Designing a minibinder against a putative pre-16S rRNA nuclease

The target is a putative pre-16S rRNA nuclease from a Clostridiaceae bacterium, possibly one domain of the full protein.

Target sequence: MRILGIDFGEARIGIAVSDPLKITAQPLETIYWNKEWKKPLKRIKELTEHYLCNIIVVGFPENMNGTVGERGVRTQQFMDKLKNYIPGVSVIPWDERLSTIQSRQALIEMGIDSRKHKGKIDQMAASIILQSYMDAHEFH

Starting binder, 68 residues: NEEDERELRELERLIPEAGREGRRRLAELPEGSPDYRRVRRFYRRKRLRYMRRYLDVLIRMEIKEAAQ

The predicted pose of the binder on its target:
């Protein structure tokens, strides 16, 4: 069984997948969407079925002080929809307070938008989320 | 910016190589053994360090692009 990693965003969703031995998290694709839930939910279900994933790890944004902001509320909504749409898969939040990912969010909030690398950044962020989740679970 | 691109290319080699090296080392160990778990964790962490650096470089390039 593999694990799917997700970097949720309101315009783009970055996807990564583990190998079966859970050594590597690799960038997979970026889902572009327009606030219509059907497209991303259907695509993620297809990916979990194709790669035989039993776990979806979603990056969860908390503020530096540990509170949950607007992005956290939107991410929780996304996770709730995933759980309902794909009932056989565990959906797990994972901490996004890594400085690199937070720096990306700050740039987005300042209106700095890339045309060259945005999908690639999303996929790598998802890969980092998944890789760090796998590292932490070695002890559990 | 040529330095940034060079760093990306280097990391694009290092990330898959750490995965391949990890798989080679794990093939020599009994699955579920303490050595197997320790080696797997080592290569997961090695990849994670490279991947974080890769994302840093991409973000730095985005900032430079936005300033133009």
């Amino acid at each position: 069984m593999r694990i799917l990693g997700i970097d949720f965003g309101e315009a783009r969703i970055g996807i990564a997948v583990s190998d079966p031995l859970k050594i590597t998290a690799q960038p997979l694709e970026t889902i572009y969407w327009n606030k219509e839930w059907k497209k991303p939910l259907k695509r993620i279900k297809e990916l979990t079925e194709h790669y035989l994933c039993n776990i979806i790890v979603v990056g969860f944004p908390e503020n530096m002080n540990g509170t949950v902001g607007e992005r956290g509320v939107r991410t929780q909504q996304f996770m709730d929809k995933l759980k309902n749409y794909i009932p056989g898969v565990s959906v797990i939040p994972w901490d996004e307070r890594l400085s690199t990912i937070q720096s990306r969010q700050a740039l987005i909030e300042m209106g700095i938008d890339s045309r060259k690398h945005k999908g690639k950044i999303d996929q790598m962020a998802a890969s980092i989320i998944l890789q760090s989740y796998m590292d932490a679970h070695e002890f559990h | 910016n040529e330095e940034d691109e060079r760093e990306l290319r280097e990391l694009e080699r290092l990330i898959p190589e750490a995965g391949r090296e990890g798989r080679r080392r794990l093939a020599e160990l009994p699955e579920g053994s303490p050595d197997y778990r320790r080696v797997r964790r080592f290569y997961r962490r090695k990849r994670l360090r490279y991947m974080r650096r890769y994302l840093d470089v991409l973000i730095r390039m985005e900032i430079k692009e936005a300033a133009q």

The site comprises the target's helical surface from T100 to D135, adjoining loops, and the stretch from L21 to A25. The binder meets it mainly with its second helix. Every structure here, and every gain, loss or tie, is computed rather than measured. Each variant is compared with the parent, the best design so far, and swaps are always in the binder.

1. With M51Q, computed binding goes down. Methionine in the second helix lies against target M124, S127, I128 and Q131. Glutamine adds a hydrogen bond to the target's A25 backbone but leaves S127 and Q131, apparently a poor trade in this parent.

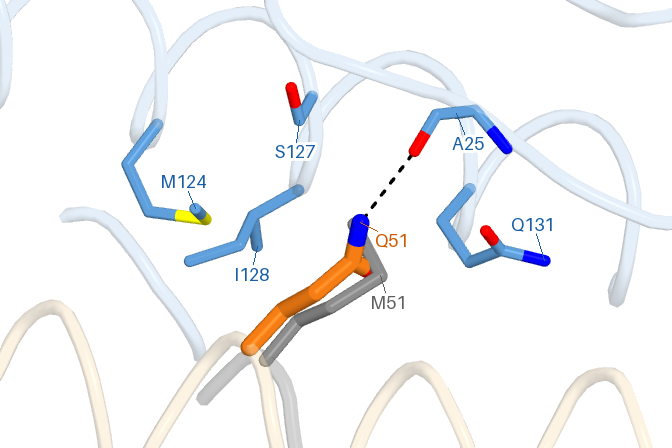
M51Q near target A25, M124, S127, I128 and Q131, with the old side chain gray, the new one orange and target residues blue. Dashes in these pictures mark polar contacts in a single prediction; some don't hold up in repeat predictions, and the text doesn't count them.

2. D56A scores above the parent. Aspartate hydrogen-bonds to target T100, which alanine only grazes, while binder E62 gains a bond to the target's R115 backbone. Perhaps holding a charge against this surface costs more than its hydrogen bond repays. D56A is carried forward.

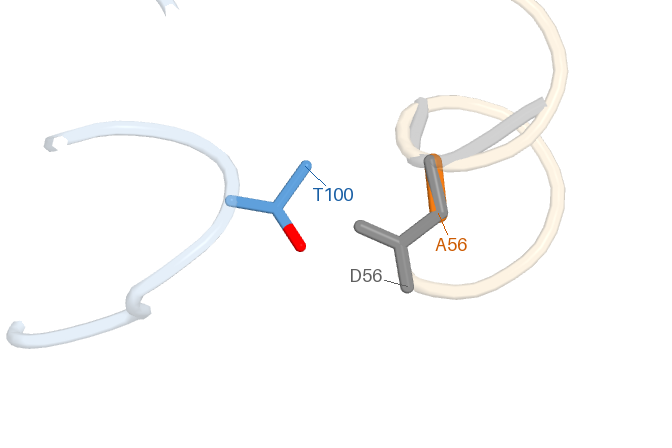
D56A beside target T100.

3. Combining Y36H and L55D sends predicted affinity far lower. Position 36 gives up only a faint touch on target L21. Leucine 55 nestles among target T100, I121, M124, A125 and I128, of which aspartate keeps M124 and I128. A charge in this greasy patch is the likelier cause, though neither swap is isolated.

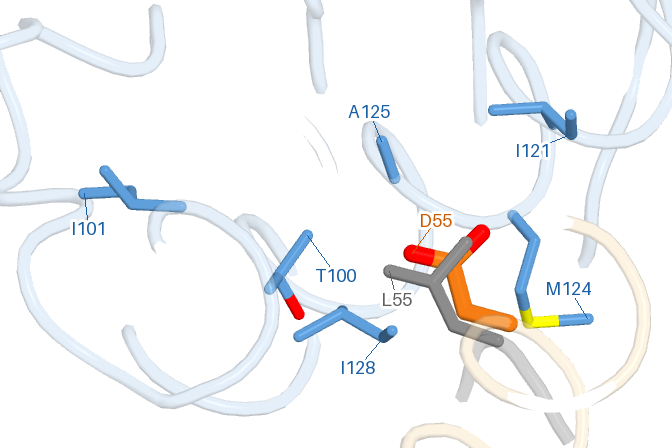
L55D among target T100, I121, M124, A125 and I128.

4. For M51W with L55Q, the predicted effect is strongly negative. Both original residues rest on target M124 and I128, but the variant cannot be placed reliably, so its contacts are unknown. Tryptophan's bulk, glutamine's polarity or both may be responsible.

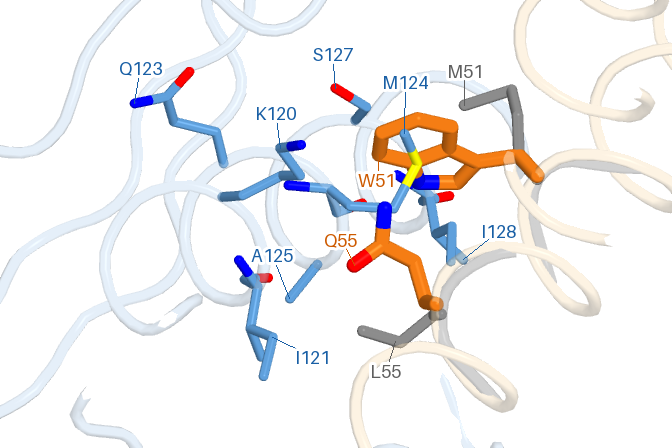
L55Q and M51W, laid onto the parent's pose, near target I121, M124, S127 and I128.

5. E62Q lowers computed binding. Near the end of the second helix, glutamate touches target S114 and hydrogen-bonds to the R115 backbone and to H117. Glutamine bonds to target K120 instead, and the binder sits differently, suggesting that the carboxylate anchors this end.

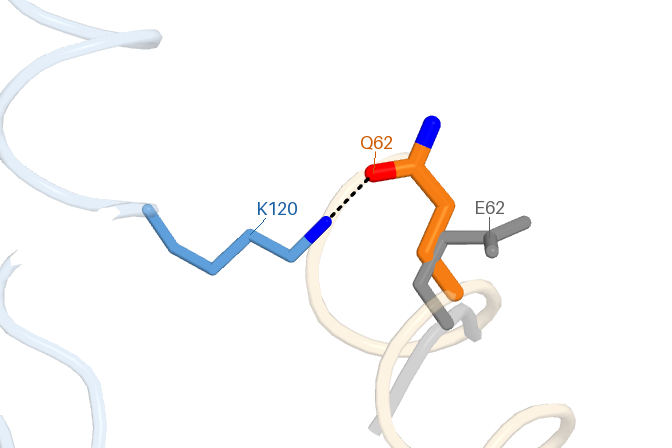
E62Q near target K120, with the old binder laid onto the new pose.

6. R41K leaves predicted affinity about the same. Arginine only brushes target D135, whereas lysine hydrogen-bonds to its backbone. The new bond brings no clear benefit, and the parent stays.

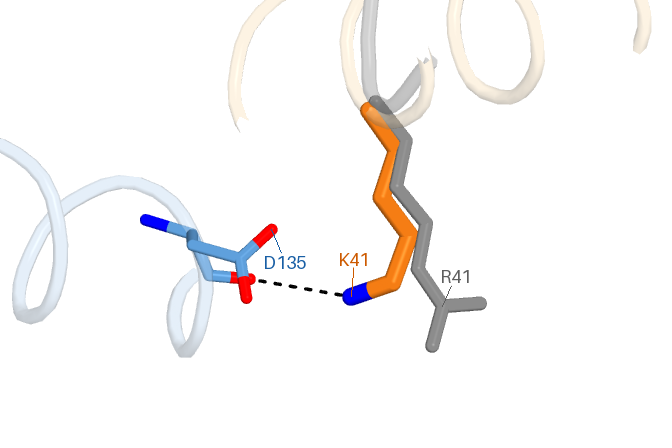
R41K beside target D135.

7. The L58M variant scores below the parent. Leucine fits against target H117, K120 and I121. Methionine loses K120, and binder E62 loses hydrogen bonds to target R115 and H117. Leucine's branched shape may help seat that neighbor.

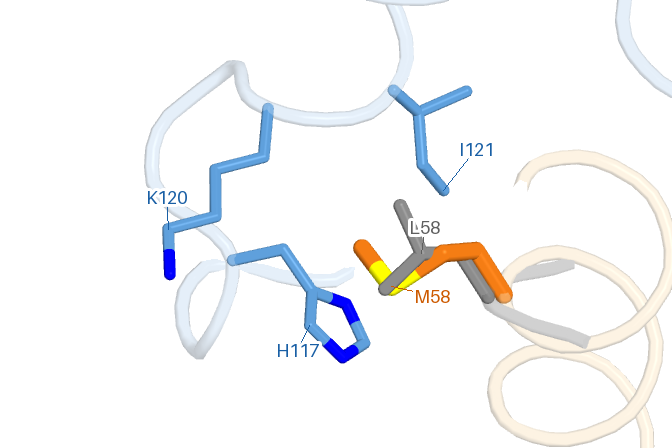
L58M with target H117, K120 and I121.

8. Swapping L26Q in the first helix has a neutral predicted effect. Contact with target I23 disappears, and binder R40 and R44 rearrange their contacts. This leucine seems dispensable, but the swap is not kept.

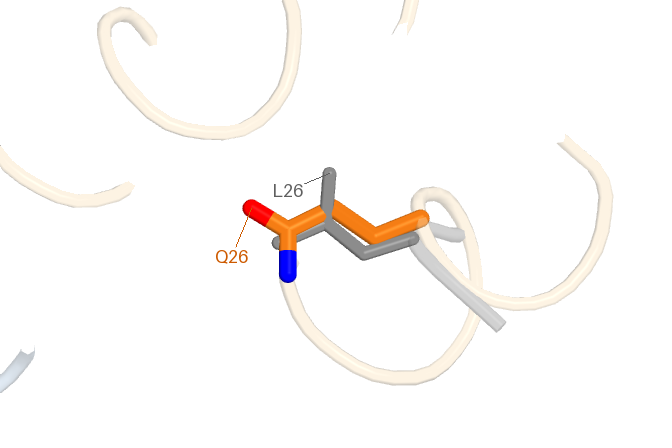
L26Q, with the old binder laid onto the new pose and no target residue close enough to draw.

9. With E12Q and L58A, computed binding goes down sharply. The swaps remove the charge that pairs with target K120 and most of the side chain lying against H117, K120 and I121. No dependable pose emerges, and their separate effects are unknown.

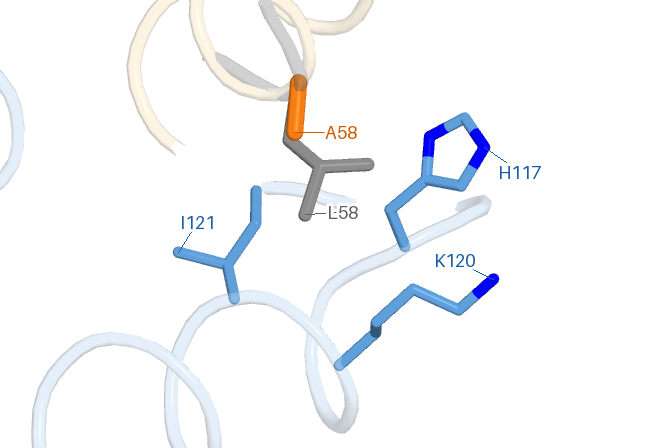
L58A, laid onto the parent's pose, near target H117, K120 and I121.

10. The predicted effect of L58V plus E65V is negative. The shorter V58 reaches only target I121, and position 65 leaves target K116. Binder L55 also slips off target M124 and A125, and binder E62 loses its R115 bond, so the disturbance appears to spread along the helix.

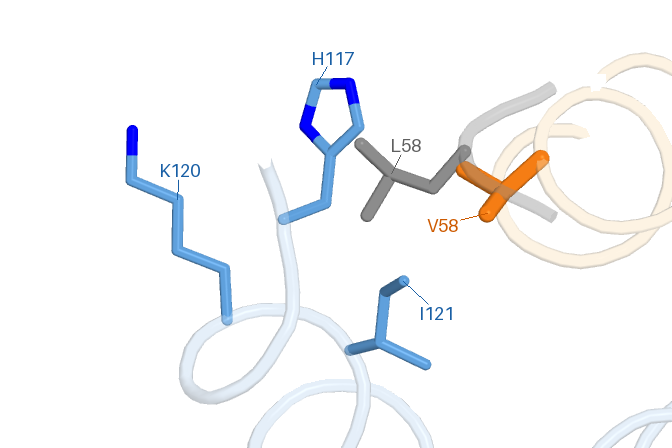
L58V with target H117, K120 and I121.

11. R37K together with R45Q gives lower predicted affinity. Position 37 loses marginal contact with target E138 and H140, while the neutral Q45 cannot keep arginine's salt bridge to target D135. That lost charge pair is a plausible, though unisolated, explanation.

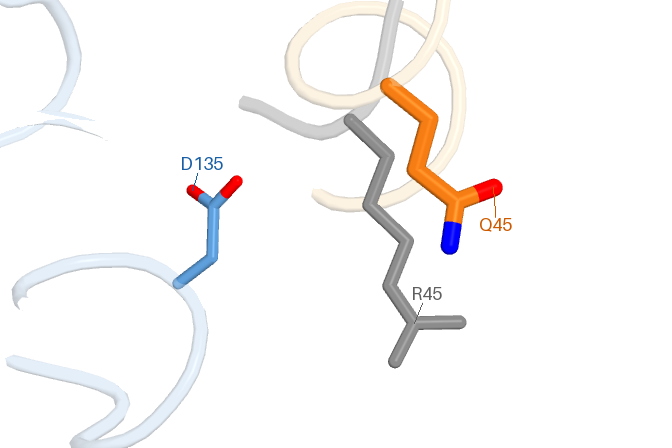
R45Q near target D135.

12. Pairing L58I with E65R scores below the parent. R65 trades target K116 for a hydrogen bond to S114. Isoleucine keeps target H117 and I121 but misses K120, and binder L55 and E62 lose contacts. As with methionine and valine, being hydrophobic seems insufficient at 58.

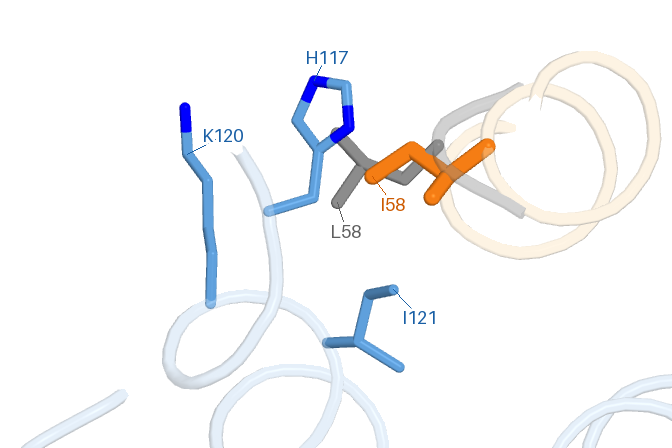
L58I with target H117, K120 and I121.

13. R44Q raises computed binding. Arginine hydrogen-bonds to the target backbone at K22 and M134 and leans on I23 and M134. Glutamine bonds to the K22 and I23 backbone and touches D135, while binder R40 finds new backbone bonds and R37 pairs with target E138. The smaller, neutral amide may suit this arginine-rich stretch better. It joins the parent.

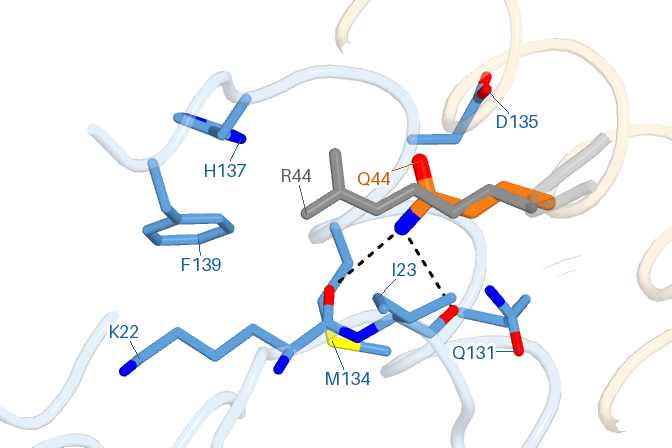
R44Q among target K22, I23, M134 and D135.

14. For R41K with R47I, the predicted effect is positive. K41 exchanges a salt bridge with target E138 for a bond to the D135 backbone. I47 gives up hydrogen bonds to target A25 and Q131 and settles against I23, T24 and Q131. Since R41K alone was neutral in an earlier parent, isoleucine's nonpolar fit is the likelier contributor. Both swaps are kept.

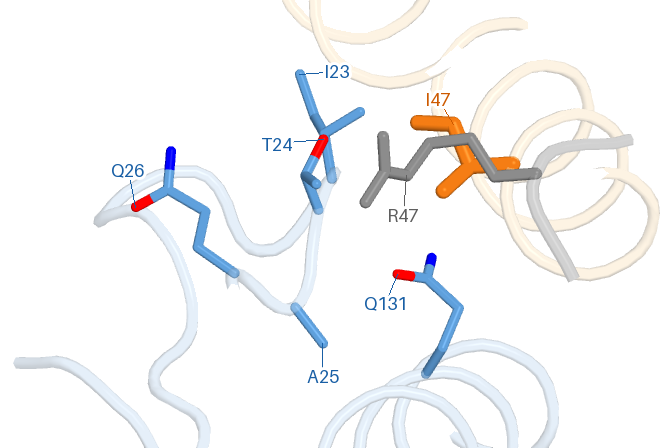
R47I with target I23, T24, A25 and Q131.

15. R23Y with Y36W scores level with the parent. Binder Y23, in the first helix, retains arginine's contacts with target L21 and I23 and adds a hydrogen bond to D19. W36, like tyrosine, scarcely reaches target L21. The added contact yields no net gain, so neither swap stays.

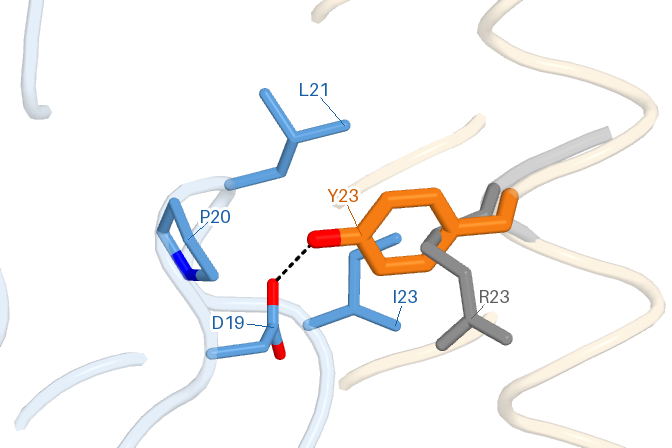
R23Y beside target D19, L21 and I23.

16. After E65A, computed binding is essentially unchanged. Alanine drops the hydrogen bond to target S114 and the contact with K116. The parent stays, but this tolerance hints that position 58 drove the losses in variants 10 and 12.

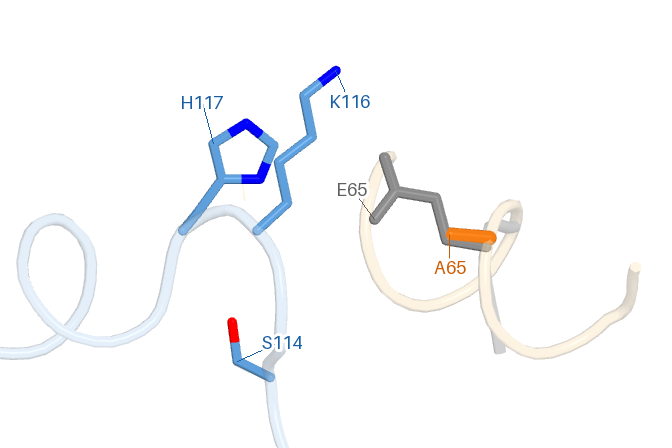
E65A near target S114, K116 and H117.

17. With E10R and M51Q, predicted affinity is higher. Position 10 has no lasting target contact before or after. Q51 now keeps methionine's contacts with target M124, S127, I128 and Q131 and adds hydrogen bonds to the A25 backbone and Q131. Binder R47 held those same partners in variant 1, so its replacement may have freed them, although E10R could also contribute. Both swaps are carried forward.

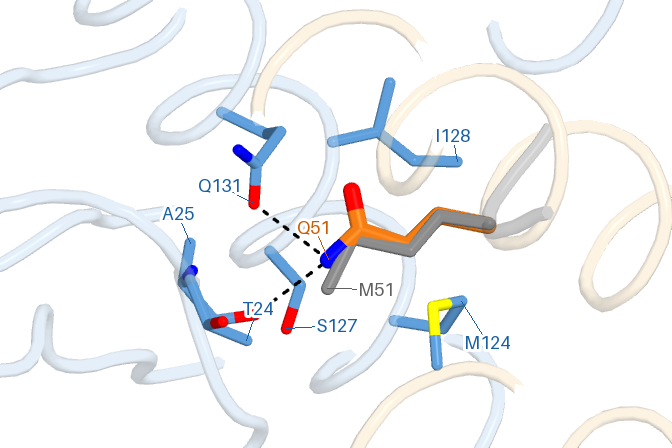
M51Q among target A25, M124, S127, I128 and Q131.

18. R52K makes no appreciable difference to computed binding. Lysine lies against target L98 and I128 just as arginine does, suggesting that either long side chain serves. The parent is retained.

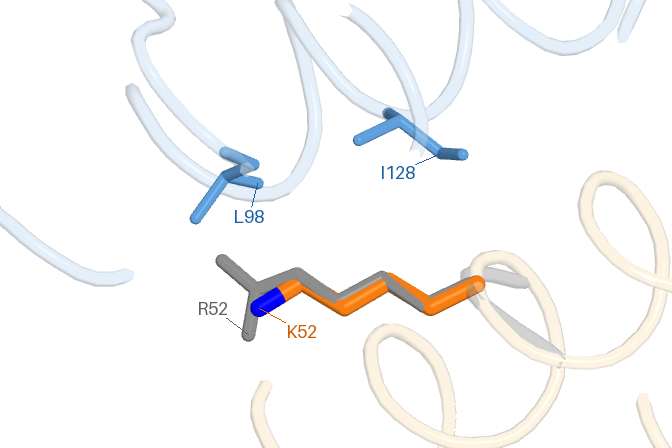
R52K beside target L98 and I128.

The best design is variant 17, carrying E10R, R41K, R44Q, R47I, M51Q and D56A. Its predicted binding is far better than the starting design's, and its interface is modelled with confidence.

Final sequence: NEEDERELRRLERLIPEAGREGRRRLAELPEGSPDYRRVRKFYQRKILRYQRRYLAVLIRMEIKEAAQ

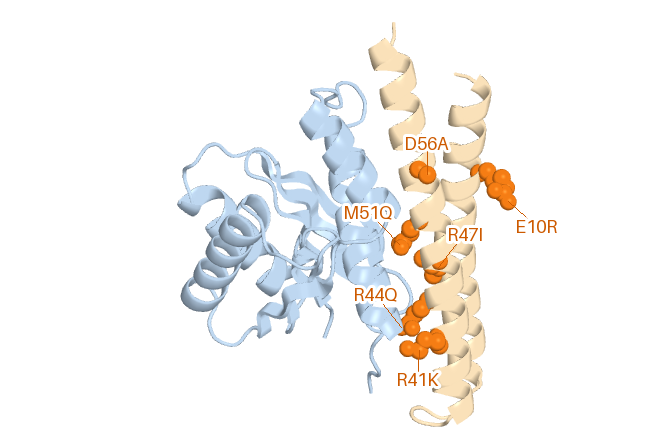
The final complex, with the target pale blue, the binder pale orange and side chains that differ from the start as orange spheres.

The predictions favor a helix with a nonpolar face along target I121, M124 and I128. Binder L55 and L58 appear central, and L48 extends that face, though it is never varied. At one end they favor glutamate at 62 for the target's R115 backbone and H117. At the other, they favor glutamine at 44 for the target's K22 backbone and, less certainly, isoleucine at 47 against I23 and arginine at 45 opposite D135. Position 56 does better as alanine than aspartate, while glutamine at 51 is favored only with the later swaps present. Binder positions 26, 52 and 65 tolerate some change.

The predictions argue against polar or charged residues at 55, reshaping L58 and neutralizing E62, and they show that an extra hydrogen bond need not improve a design.